A glutamate juts from a loop beside a patch of isoleucines on our target, a copper-binding protein from Paracoccus. A 65-residue minibinder meets this site by pairing one of its strands with a target strand, with a helix on either side.

The target sequence is: MNGKFVAIAFLTANMAFSASAQPAPLEELFLKVAAGEDGKPTISQDEFQLSKNEYYRLNFVCAEDAGDTGFQFESVPLLSNSHLRVISIEGQEIHIQGLSFHALQCDEAGTIRFSFYPIRSGTFEFTVQDHEEPANIIRGKFVVE

The starting binder is: VINEDFYKNYKFRLTVIWKKRDGKIFKLIFLIGSDELLKEATRKFRELSKYGEVEITIERRKKRR

Modelled complex:
Amino acid sequence: MNGKFVAIAFLTANMAFSASAQPAPLEELFLKVAAGEDGKPTISQDEFQLSKNEYYRLNFVCAEDAGDTGFQFESVPLLSNSHLRVISIEGQEIHIQGLSFHALQCDEAGTIRFSFYPIRSGTFEFTVQDHEEPANIIRGKFVVE
Amino acid sequence: VINEDFYKNYKFRLTVIWKKRDGKIFKLIFLIGSDELLKEATRKFRELSKYGEVEITIERRKKRR
């Protein structure tokens, strides 16, 4: 004859939702290109040490004296082993998830940026070239651990 | 070059030329594997016309014989 509901108090532990599961901080990389003393392309560095699954932005920076035809950056090996996210050109951001580029070129002083995550370790070549015939090509690499 | 399959499997070459009002010129070349991605990329890059002149060229991949 005694039907009593016992109210069960739910202790919902408010688990503090940790914001510490954040993506790797964006790290800026700089590849500056200029005409050298012999008129051939020169680059500010020819090796970048990267970590797999870290978030980077490469700044491809063309010096003011980039010549009439400018300089072209290519790194199919890096891009084939990375997730490309955003291209930024002189402050204009283009979200390009699912795309990959073949080449980025500047004809005058200016900066093209792309953000990416390397997803596979390895050594990935890049090139910077002019538009001479034959082209003058300078090579470098991304080393991803 | 470690892997060249990307160059061999694309459907479209998208060339974007953006001439800013200050006279700077930028050129971007994309290799695109699908119609859906081509349409999205074209739409996004046309927005640069707000800040200069934009020329977009789309070339369907062909094999020459």

All structures and outcomes here come from computation, not experiment. Each round makes replacements in the binder and compares the result with the running best.

Round 1 tries F30M on the pairing strand, where phenylalanine rests against the target's I87 and F101. Which way does binding move?

Prediction: Upward. Methionine keeps both neighbours and adds L99, perhaps because a flexible chain fits this greasy patch better than a rigid ring. F30M is carried forward.

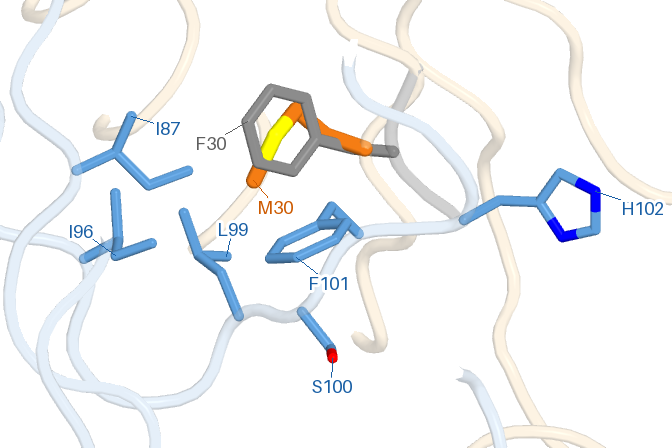
F30M near the target's I87, L99 and F101, with the old side chain gray, the new one orange and target residues blue. Here and below, any dashes link polar atoms that lie close in one sampled model; a bond that most other predictions lack is treated as absent in the text.

Round 2 tries V1S+E4Y+M30Y+L31Y. V1 grazes the target's H83, E4 has no steady partner, M30 touches I87, L99 and F101, and L31 lies against H102 while pairing backbones with S100. Is the effect on affinity positive, negative or null?

Prediction: Strongly negative. S1 finds no steady partner, Y4 meets S80, Y30 adds S100 and Y31 hydrogen-bonds to H102, while the binder's L37 loses G98. Two bulky rings may crowd the strand, but no single replacement can be blamed.

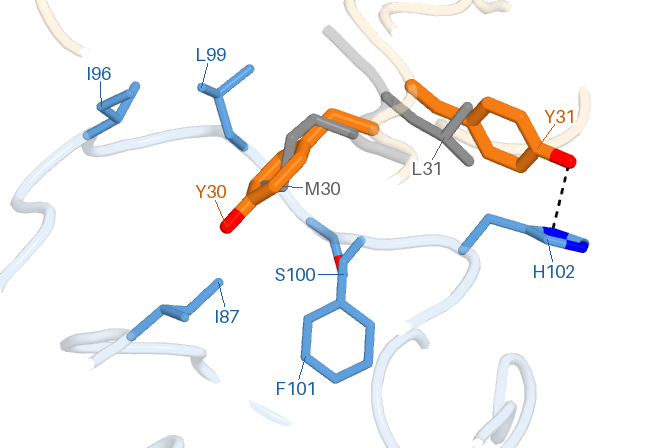
M30Y+L31Y with the target's I87, L99, S100, F101 and H102.

Round 3 tries L28F, at a strand leucine nestled among the target's I87, I89 and L104. Is binding lower or higher?

Prediction: Lower. Phenylalanine keeps I89 and L104 but loses I87, suggesting that the ring is the wrong shape for this spot. Leucine stays.

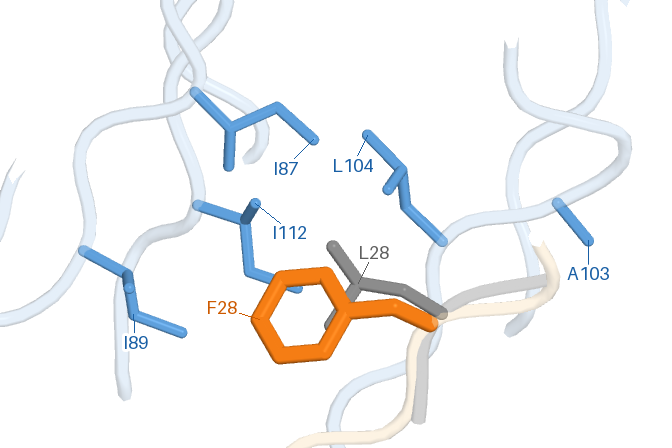
L28F among the target's I87, I89 and L104.

Round 4 tries L48I in the second helix, where leucine leans on the target's Q92 and I94. Could this weaken the interaction?

Prediction: Yes, likely by a lot. The complex cannot be modelled with confidence, so there are no new contacts to interpret. Isoleucine branches close to the backbone, which may suit this helix poorly.

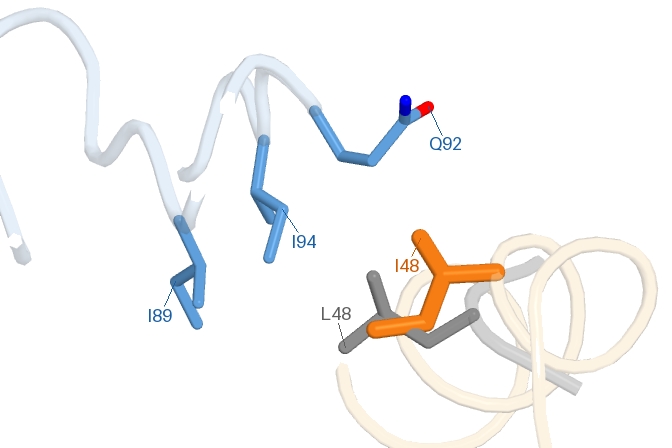
L48I beside the target's I89, Q92 and I94.

Round 5 tries E4Y alone, at a first-helix position with no steady target contact. In which direction does binding shift?

Prediction: No real shift. Tyrosine only brushes the target's S80, apparently too lightly to matter, and E4 stays.

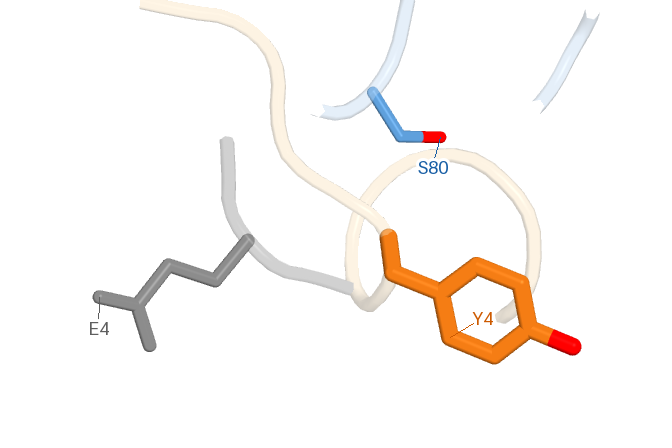
E4Y near the target's S80, with the old binder laid onto the new pose.

Round 6 tries F6L, where a first-helix phenylalanine touches the target's S100. Is the effect positive, negative or null?

Prediction: Positive. Leucine contacts both L99 and S100. The binder's N3 also gains hydrogen bonds to the backbone of L79 and S82, and E4 forms a backbone bond with S80. The smaller hydrophobic group may let the helix settle closer. F6L joins the running best.

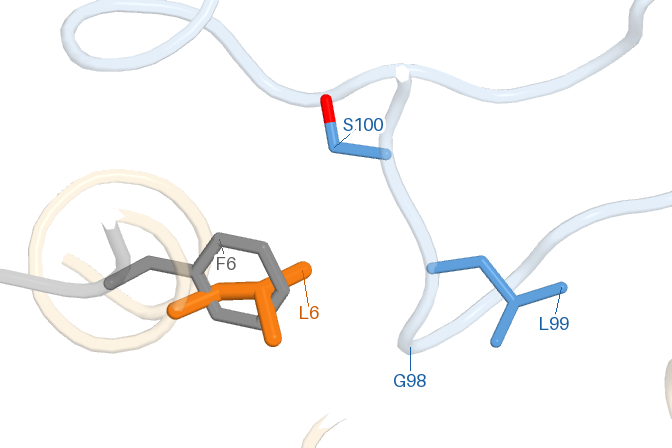
F6L beside the target's G98, L99 and S100.

Round 7 tries Y7V next door. The tyrosine spans the target's V76, L79 and S80, and hydrogen-bonds to S100 and the backbone of F101. Does binding end up lower or higher?

Prediction: Much lower. Valine reaches only V76, and those hydrogen bonds from N3 and E4 disappear. Tyrosine's long ring and hydroxyl probably anchor the whole helix.

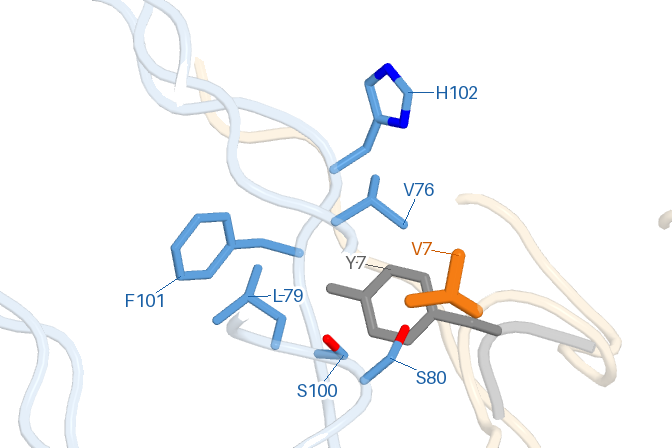
Y7V with the target's V76, L79, S80, S100 and F101.

Round 8 tries L6K, replacing the leucine that sits against the target's L99 and S100. Could the interaction weaken?

Prediction: Yes, sharply. Lysine makes no steady contact, and the binder's E4 loses its bond to S80 and a salt bridge with R120. A charged tip likely prefers water to L99, leaving the helix less well seated.

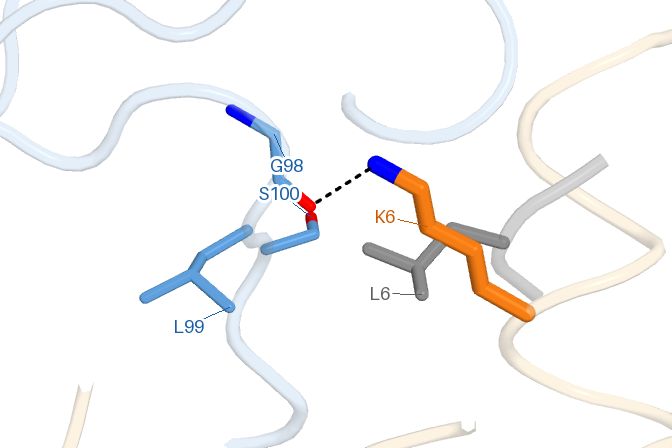
L6K near the target's L99 and S100.

Round 9 tries F26L on the pairing strand, where the ring is surrounded by the target's I89, E90, C106, G110 and I112. Which way does binding go?

Prediction: Steeply downward. Leucine touches the same residues, so the local contacts alone don't explain it. It may fill the pocket less fully, and farther off, N3 and E4 lose hydrogen bonds to the target's backbone.

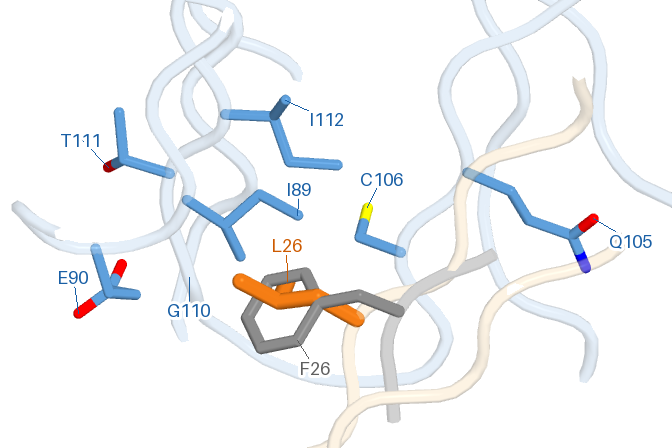
F26L among the target's I89, E90, C106, G110 and I112.

Round 10 tries L31I. This leucine lies against the target's H102 and shares a backbone hydrogen bond with S100. Is the effect on affinity positive, negative or null?

Prediction: Positive. Isoleucine keeps both interactions and fits against S100 too, while the binder's Y7 and Y10 gain contact with H102. Side chains that branch near the backbone favor strands, which may help here. L31I is kept.

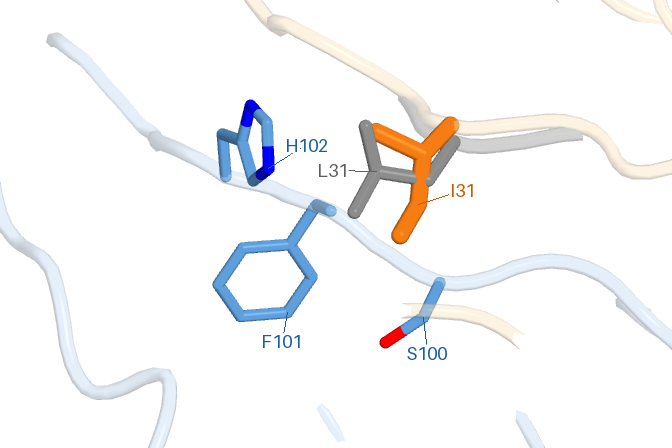
L31I beside the target's S100, F101 and H102.

Round 11 tries F26Q, returning to the ring enclosed by the target's I89, E90, C106, G110 and I112. Is binding lower or higher?

Prediction: Far lower. Glutamine hydrogen-bonds to E90 but gives up C106 and G110, and the binder's K24 loses its salt bridge with E90. Taken with F26L, this suggests the pocket needs a broad hydrophobic ring.

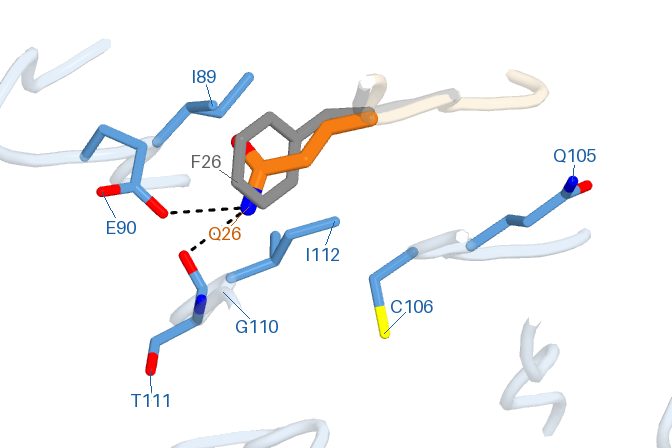
F26Q among the target's I89, E90, C106, G110 and I112.

Round 12 tries L48G, at the second-helix leucine now resting on the target's Q92. Could this weaken the interaction?

Prediction: Yes, severely. Glycine's backbone hydrogen-bonds to Q92, but the binder's L28 loses L104 and M30 loses I87. Like isoleucine, glycine favors helices less than leucine does, so L48 may support the binder's shape as well as touching the target.

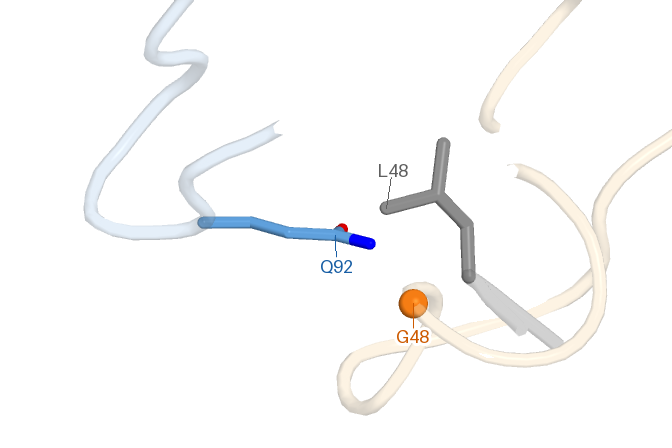
L48G near the target's Q92, with the old binder laid onto the new pose.

Round 13 tries Y51F, farther along that helix, where tyrosine also meets the target's Q92. Does binding move up or down?

Prediction: It holds about level. Phenylalanine makes the same contact, so the hydroxyl seems dispensable. The running best keeps Y51.

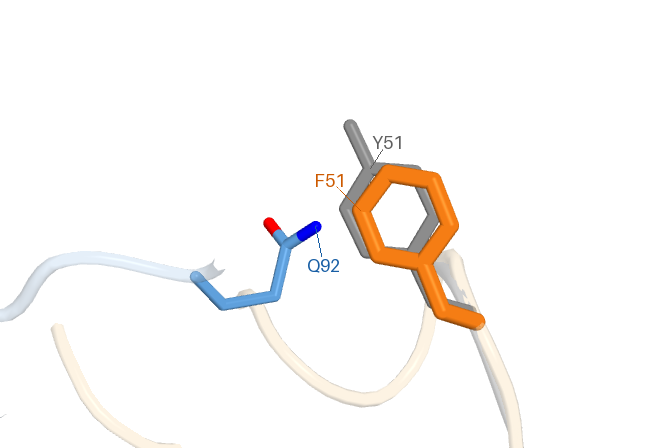
Y51F beside the target's Q92.

Round 14 tries V1N+I32T+L37N+E47K. The binder's I32, on the pairing strand, touches the target's L99, and L37, in the second helix, touches G98. Neither V1 at the chain's tip nor E47 in the second helix has a steady partner. Is the combined effect positive, negative or null?

Prediction: Positive. N1 hydrogen-bonds to the backbone of S80 and reaches I119, while T32 keeps L99 and hydrogen-bonds to the backbone of G98. N37 still meets G98, and K47 remains unengaged. The new polar bonds may explain the gain, though credit belongs to the set, which is carried forward whole.

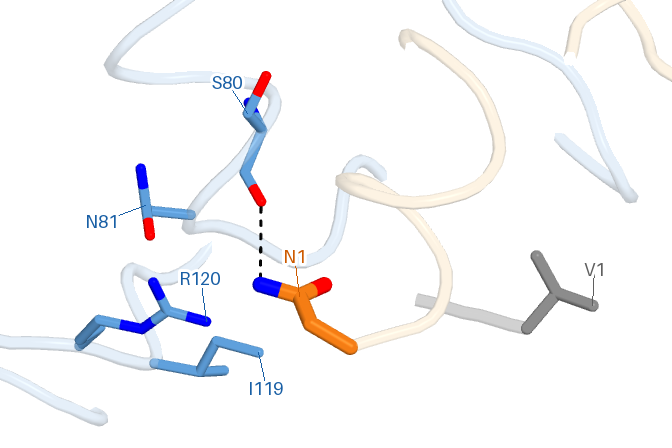
V1N near the target's S80, N81 and I119, with the old binder laid onto the new pose.

Round 15 tries Y51W, enlarging the ring that lies against the target's Q92. Is binding lower or higher?

Prediction: Neither; it is essentially the same. Tryptophan also meets only Q92, so the extra surface apparently goes unused. Y51 stays.

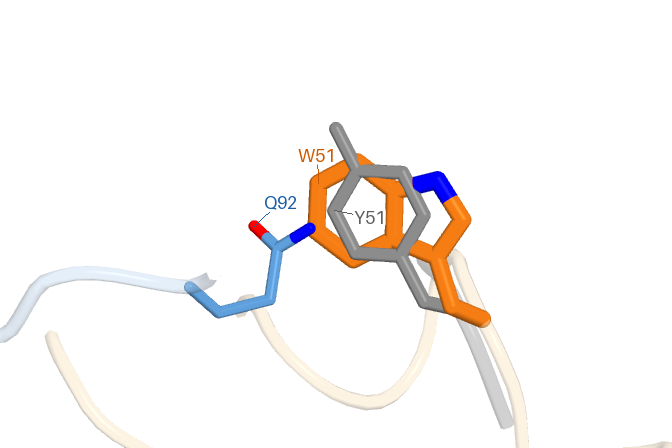
Y51W beside the target's Q92.

Round 16 tries K20D on the first strand, where lysine forms a salt bridge with the target's loop glutamate, E90. Could this weaken the interaction?

Prediction: Unlikely; it should stay similar. Aspartate puts a like charge near E90, and the contacts don't explain why this is tolerated. Surrounding water may soften both attraction and repulsion. K20 is retained.

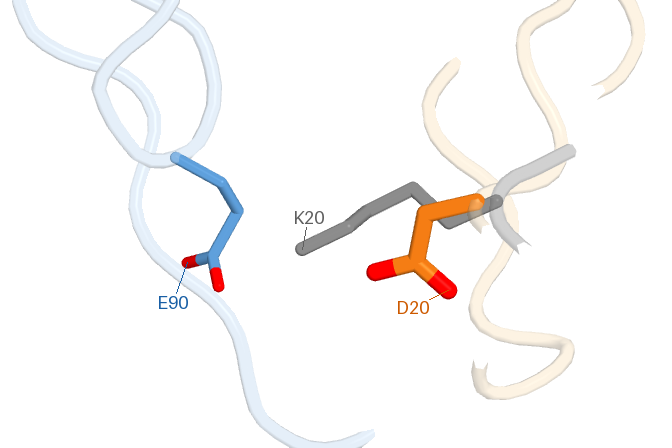
K20D near the target's E90.

The best design is the one from round 14, carrying V1N+F6L+F30M+L31I+I32T+L37N+E47K. It is predicted to bind far better than the start, and its interface is modelled with confidence.

Its sequence is: NINEDLYKNYKFRLTVIWKKRDGKIFKLIMITGSDENLKEATRKFRKLSKYGEVEITIERRKKRR

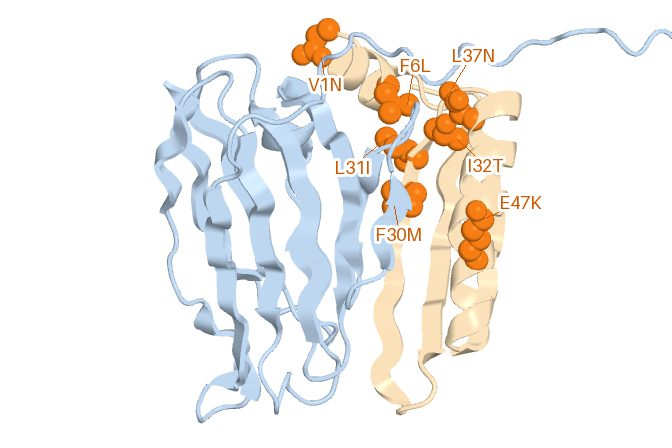
The final complex, with the target pale blue, the binder pale orange and side chains that differ from the start as orange spheres.

So what does this target want? The predictions favor a binder strand that pairs with the target between S100 and D107 and carries well-fitted hydrophobic side chains: phenylalanine at 26 for the pocket by I89 and I112, leucine at 28 and methionine at 30 against I87, and isoleucine at 31 beside H102. In the first helix, they favor leucine at 6 and a long, hydrogen-bonding tyrosine at 7, and in the second, leucine at 48. Polar residues at 1, 32 and 37 are favored as part of a group, while position 51 accepts any of the aromatic rings tried and the salt bridge from 20 appears optional.

The predictions argue against shrinking the binder's Y7 or F26, putting lysine at 6, swapping L48 for isoleucine or glycine, and placing a ring at 28. Around this site, shape appears to count for more than added bulk or an extra hydrogen bond.